Mutating a helical minibinder against a putative Holliday junction resolvase

The target, a putative Holliday junction resolvase from a viral metagenome: MASKYSQGRAFEWKVRDDLRSKGYDVGRTAGSKSPIDLFAVPRTGTGLLFVQCKLGSMSKAEKIVFYQFSTRAGADCLLATRRKEGRKYVIVYERIVFTGEAVECKISGRLTGPSKM

The starting binder, 66 residues long: MSEIERLLAFADLAKEAFSGFPSEFKSFLRELARLIRRKAKRQGGATRRQARKALRRIRREIRALQ

Co-folded model of the target and the binder:
């Protein structure tokens, strides 16, 4: 069984590739203390996404901290998780808002503008 | 504003957020530089000139973090 660390890194890689297929240029931040896993910039339009990738859950307190970090940069705060659908996992994106609530959203491969409020 | 200029603006905004995380900001800047280099490779001379200017600024920022 792959380690939690290696499974987490594999998931980050999948999220990166999924966002790239959806019209974003994506970079990964290295470091065990990194406040984000990925950043993404749409190829057209404006905006900056900060992304954390979680195989498990993120607590409300963690969501608030991530939101606060992202708003200092003016970045949208995106949580990527996975959900089992049948025999495979699909990536689920949630936008975190100032209350620490997470709202499921869709990332389109043909974005007409950034997904921000 | 050009695509390269937008990426620099994102770096300026991210600098505030990464306050207290200098190693992680350095990683962010290195990744941003890779992105800018890739974009410049496929573009005309004006974009390549903008990319060189942006890369000089990003390299300066990286040096200041060490």
């Amino acid at each position: 069984m792959a380690s939690k660390y290696s499974q987490g890194r594999a998931f980050e890689w999948k999220v990166r590739d999924d966002l790239r297929s959806k019209g974003y240029d994506v970079g990964r931040t290295a470091g065990s203390k990194s406040p984000i896993d990925l950043f993404a910039v749409p190829r057209t339009g404006t905006g900056l996404l900060f992304v954390q990738c979680k195989l498990g859950s993120m607590s409300k307190a963690e969501k608030i901290v991530f939101y606060q970090f992202s708003t200092r940069a003016g970045a949208d705060c995106l949580l990527a998780t996975r959900r089992k659908e049948g025999r495979k996992y699909v990536i689920v994106y949630e936008r975190i808002v100032f209350t620490g609530e997470a709202v499921e959203c869709k990332i389109s491969g043909r974005l007409t503008g950034p997904s921000k409020m | 504003m050009s695509e390269i200029e937008r990426l620099l603006a994102f770096a300026d905004l991210a600098k505030e957020a990464f306050s207290g995380f200098p190693s992680e900001f350095k990683s962010f800047l290195r990744e941003l530089a890779r992105l800018i280099r890739r974009k410049a490779k496929r573009q005309g001379g004006a974009t390549r000139r903008q990319a060189r200017k942006a890369l000089r600024r990003i390299r300066r920022e990286i040096r200041a973090l060490q």

The target site has a hydrophobic strand surface (F39, V41, L48, F50), bordered by a helix (F69, R72, A73), loops at A30–I36 and R43–G47, and the acidic D25. The binder covers it with its first two helices and the loop between them. All mutations are in the binder, and target residues are marked as such. Every structure and outcome here is computed, and no affinity has been measured.

Trial 1. What does F21→I + L32→K do to the starting design?

Result: A large predicted loss. Originally F21 rests on target P35 and F69, while L32 grazes target F39; the variant cannot be placed reliably. Losing the ring or bringing a charge near a hydrophobic surface could be responsible.

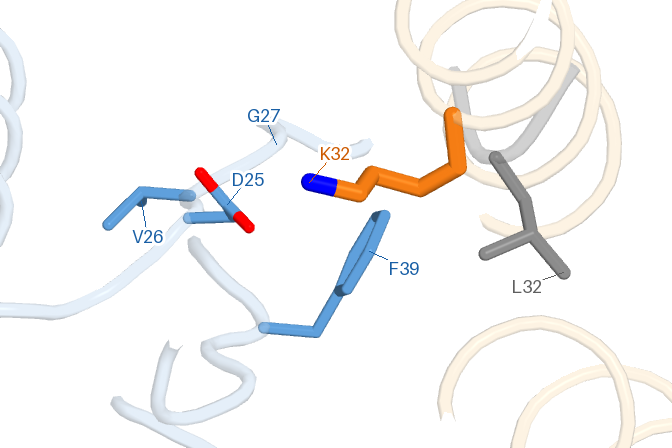
L32→K overlaid on the earlier pose near target D25 and F39, with the old side chain gray, the new orange and target residues blue. These views use one predicted model apiece and draw its polar contacts as dashes; only those that persist from model to model count as bonds in the text.

Trial 2. How does A14→I fare in the first helix?

Result: It is computed to be unfavorable. Alanine only brushes target A73, whereas isoleucine presses against target A73 and F50. Neighboring binder L13 loses target A73, suggesting that the added bulk disturbs the fit.

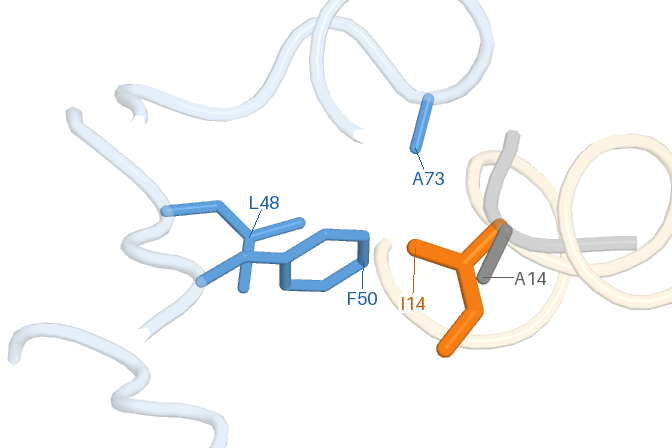
A14→I beside target L48, F50 and A73.

Trial 3. What follows from F10→Y + E16→L?

Result: A predicted gain, making this the best design so far. Y10 keeps the ring's contacts with target V41 and L48 and adds a hydrogen bond to the target G47 backbone. L16 just reaches target R72, where glutamate has no steady partner. A hydroxyl plausibly suits this loop edge, but neither mutation is tested alone.

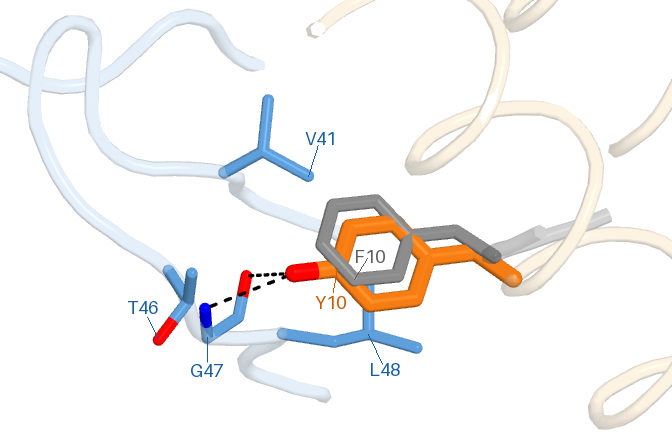
F10→Y beside target V41, G47 and L48.

Trial 4. How does F18→L + K39→L compare with that design?

Result: It is a much poorer predicted binder. F18 nestles among target P35, I36 and F69, while L18 meets only target S34. L39 gives up lysine's salt bridge to target D25, and the binder shifts. Either loss may loosen its hold.

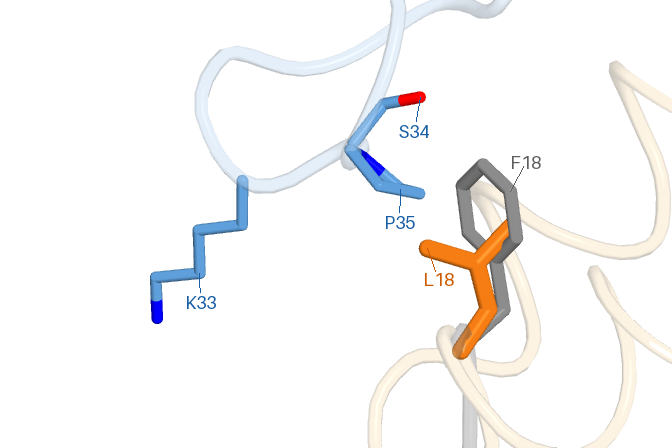
F18→L near target K33, S34 and P35, with the old binder overlaid on the new pose.

Trial 5. What is the effect of R6→D + F18→H?

Result: The pair is predicted to be very harmful, and no dependable bound arrangement emerges. It replaces the arginine lying against target T46 with an acid, and swaps F18 for a smaller, more polar ring that probably suits target P35, I36 and F69 less well.

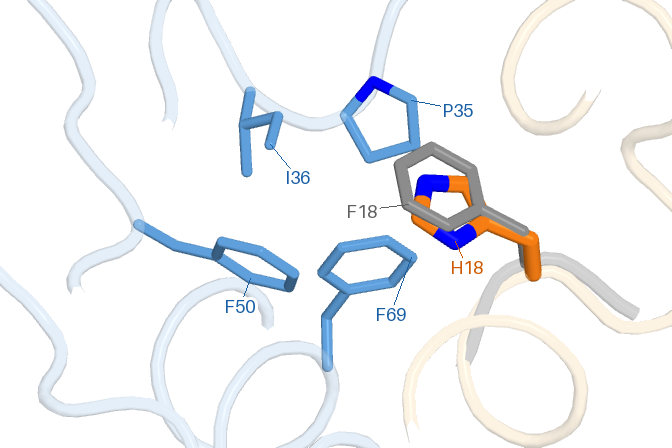
F18→H overlaid on the earlier pose near target P35, I36 and F69.

Trial 6. What happens with F18→S + E31→W?

Result: A large predicted loss. S18 has no lasting contact with the target, and the binder moves. E31 lies along target G27, R28 and F39; tryptophan leaves target R28 and extends to target D25, V26 and V41. The broader contact does not rescue the pair, which may be missing F18 as an anchor.

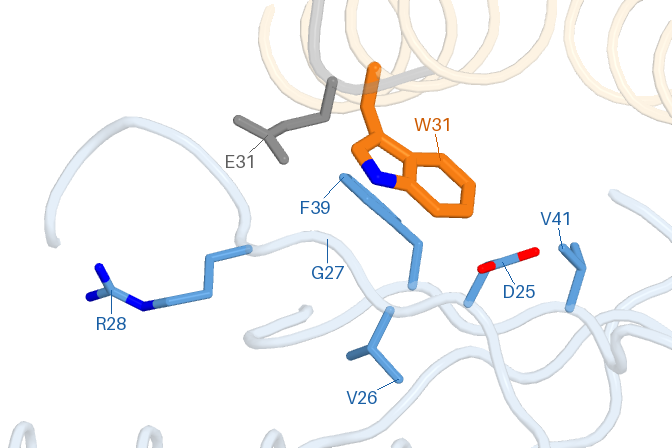
E31→W beside target D25, G27, F39 and V41.

Trial 7. Where does Y10→L + F21→N lead?

Result: It is computed to be strongly unfavorable. L10 keeps target L48 and reaches target A73, but loses target V41 and the hydrogen bond to target G47. N21 sits by target K33 instead of target P35 and F69. Both aromatic rings go at once, so their contributions cannot be separated.

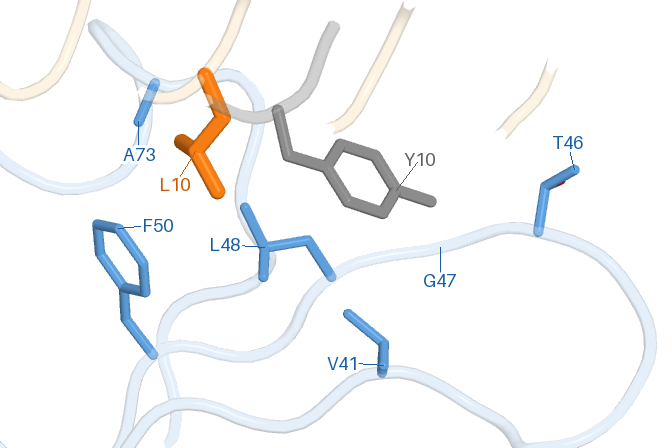
Y10→L beside target V41, G47, L48 and A73.

Trial 8. What does A17→N do alone?

Result: It is predicted to be very harmful. Alanine fits against the target helix at F69, R72 and A73, while asparagine only skims target F69. This close approach between helices appears to leave little room for a larger, polar group.

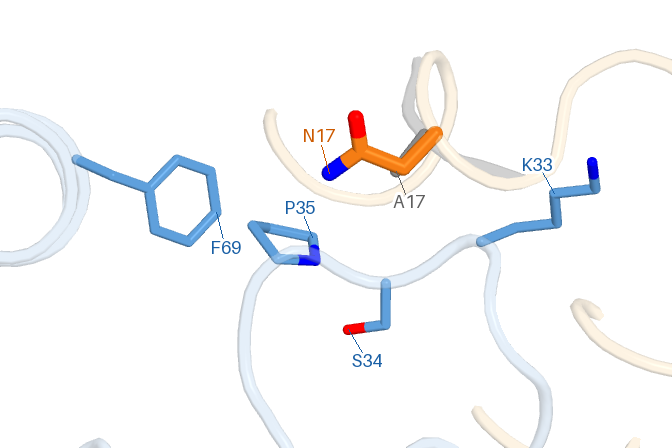
A17→N near target P35 and F69, with the old binder overlaid on the new pose.

Trial 9. How does E24→K + L32→K fare?

Result: The variant is a far poorer predicted binder, with no trustworthy placement. E24 lies along target K33, S34 and P35, where a lysine might be repelled. L32→K also appears in trial 1, which casts suspicion on it without isolating it.

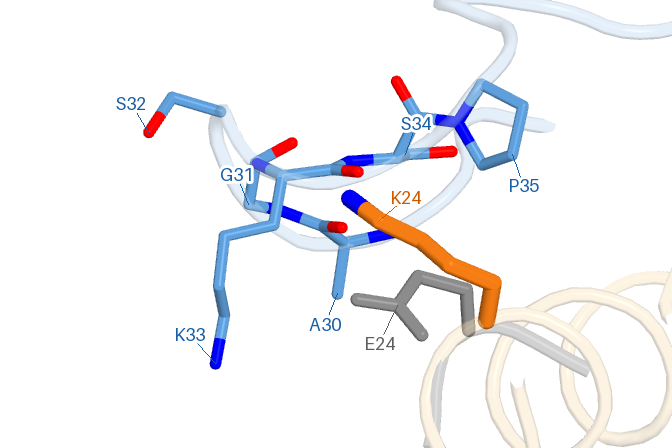
E24→K overlaid on the earlier pose near target K33, S34 and P35.

Trial 10. What comes of F28→I in the second helix?

Result: A large predicted loss. Isoleucine still touches target T29 and F39, but binder L35 loses target F39 and binder E24 loses target P35. A flat ring probably covers these strands better than a short, branched chain.

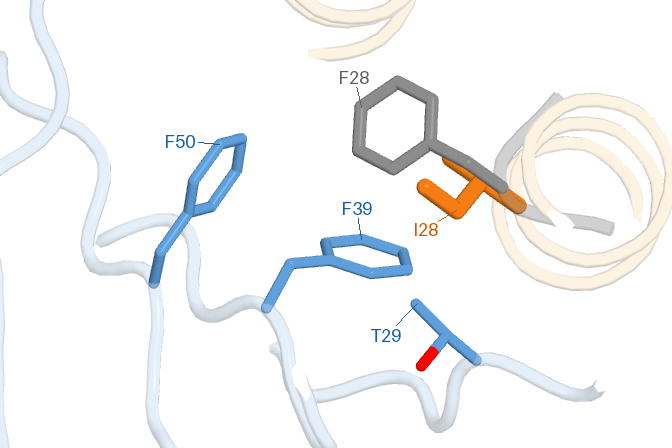
F28→I beside target T29, F39 and F50.

Trial 11. What is the effect of E24→W?

Result: It is computed to be unfavorable. Tryptophan leaves target K33, hydrogen bonds to target T29, S34 and the I36 backbone, and reaches target F50. Meanwhile binder Y10, A17 and S27 lose target V41, F69 and A30, respectively. The local additions seem to cost the wider fit.

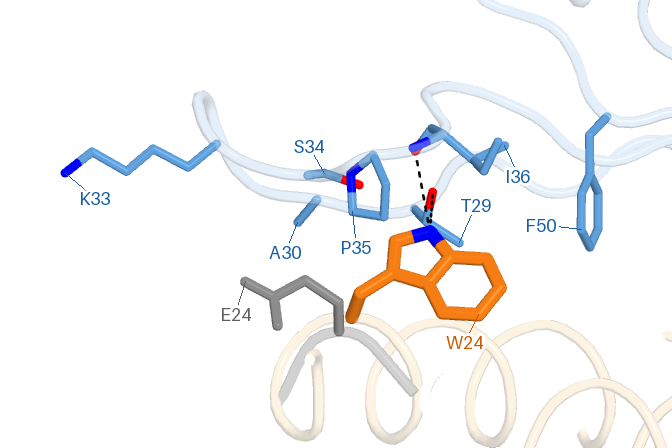
E24→W beside target T29, S34, I36 and F50.

Trial 12. How does S27→M compare with the best design so far?

Result: It is a poorer predicted binder. Serine touches target A30 and hydrogen bonds to its backbone; methionine leans on target T29 instead. Although binder F28 picks up target F50, the small hydroxyl side chain appears to suit this spot better.

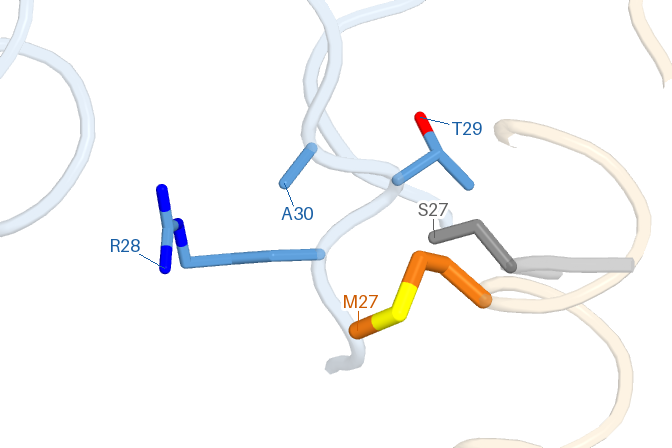
S27→M beside target R28, T29 and A30.

Trial 13. What happens with L7→Q + F21→A?

Result: Together they are predicted to be very harmful. Q7 retains leucine's contact with target V41, but A21 leaves target P35 and F69 and scarcely reaches target K33. Binder A17 also loses target R72 and A73. The missing ring is a plausible cause, though Q7 may contribute.

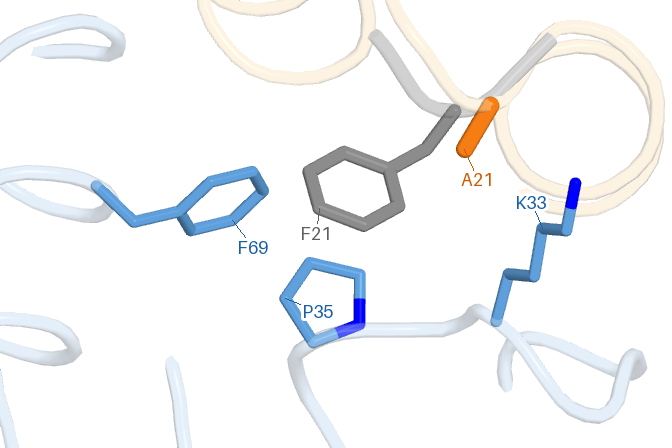
F21→A beside target K33, P35 and F69.

Trial 14. What follows from E24→L + L35→K?

Result: A large predicted loss. Beforehand, E24 lies against the target loop around K33, and L35 against target D25 and F39. Removing one charge and adding another may upset either patch, but the variant has no reliable pose to show which.

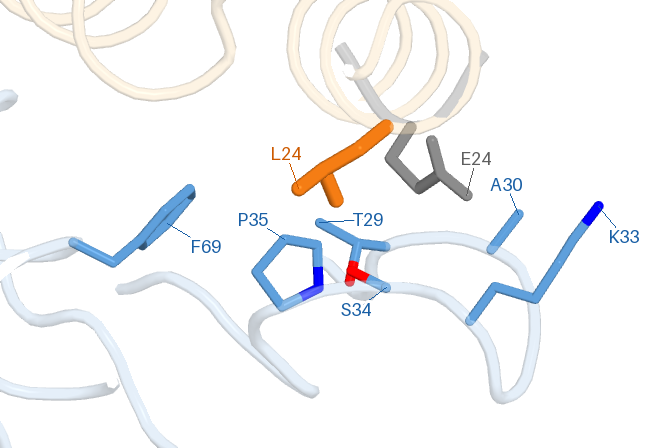
E24→L overlaid on the earlier pose near target K33, S34 and P35.

Trial 15. How does R6→K + L35→I fare?

Result: It is computed to be favorable, and both mutations are carried forward. Their partners stay the same: target T46 for position 6, target D25 and F39 for position 35. The salt bridge to target D25 passes from binder K39 to R38, while binder E3 and K39 gain hydrogen bonds to the target backbone at G45 and P42. A subtle resettling may explain the gain.

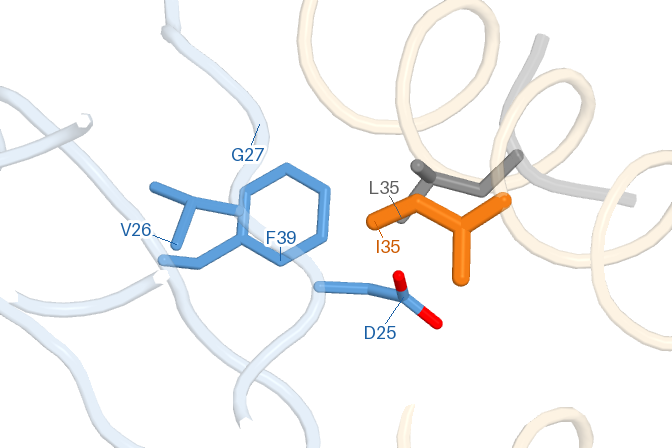
L35→I beside target D25, G27 and F39.

Trial 16. What does F28→Y do to this new design?

Result: It gives a better predicted binder, now the best design so far. Tyrosine contacts target T29, F39 and F50, just as phenylalanine does. The ring is preserved, but the contacts do not explain the improvement.

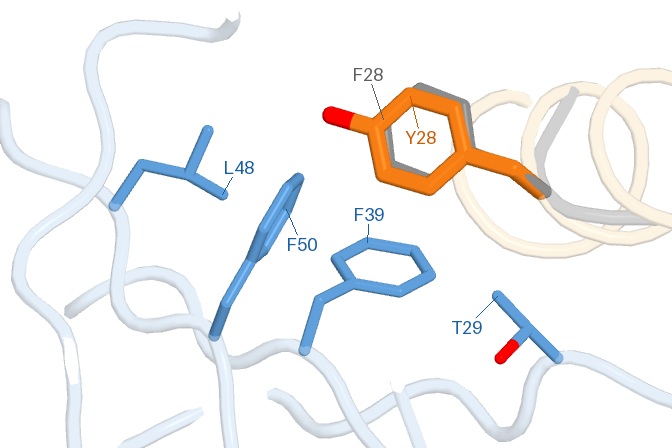
F28→Y beside target T29, F39 and F50.

Trial 17. What comes of K6→Q + Y28→F?

Result: The pair is predicted to be roughly neutral and is not kept. Q6 still meets target T46, and F28 still covers target T29, F39 and F50. Glutamine may offset the reversal at position 28, or tyrosine's advantage may depend on its surroundings.

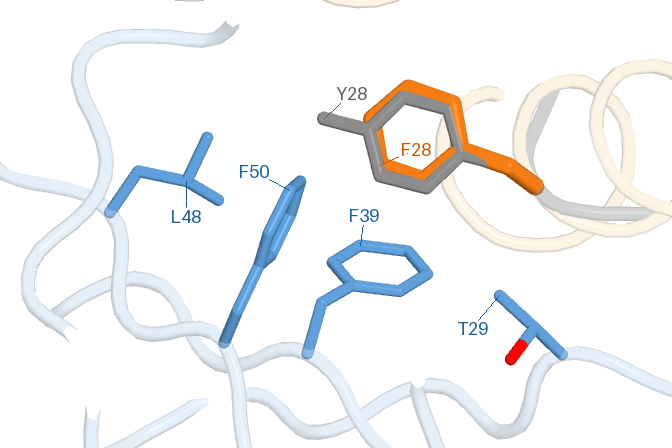
Y28→F beside target T29, F39 and F50.

The best design overall carries R6→K + F10→Y + E16→L + F28→Y + L35→I and is a far better predicted binder than the start.

Its sequence: MSEIEKLLAYADLAKLAFSGFPSEFKSYLRELARIIRRKAKRQGGATRRQARKALRRIRREIRALQ

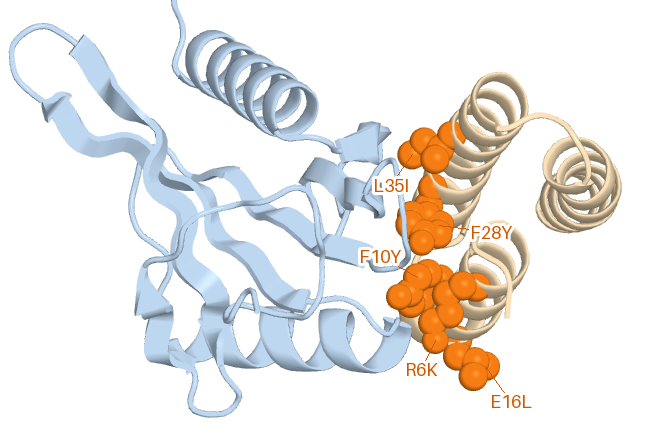
The final complex, with the target pale blue, the binder pale orange and side chains that differ from the start as orange spheres.

What does this target want from a binder? The predictions favor aromatic rings across the interface: Y10 by target G47 and L48, F18 and F21 around target P35, and Y28 over target T29, F39 and F50. Only position 28 is tested alone, with tyrosine ahead of phenylalanine and isoleucine far behind; the other preferences rest on paired mutations.

Between the rings, they favor small side chains: A14 and A17 facing the target helix, and S27 bonding to the target A30 backbone. Toward the edges, the favored design has E24 beside target K33, nonpolar L32 and I35 on target F39, and R38 and R42 forming salt bridges with target D25.

The predictions argue against shrinking the rings, enlarging the small residues or putting tryptophan at position 24 and, less certainly, against lysine at 32 or 35. Added contact at one position is not enough: the predicted gains all preserve the character of the main contacting side chains.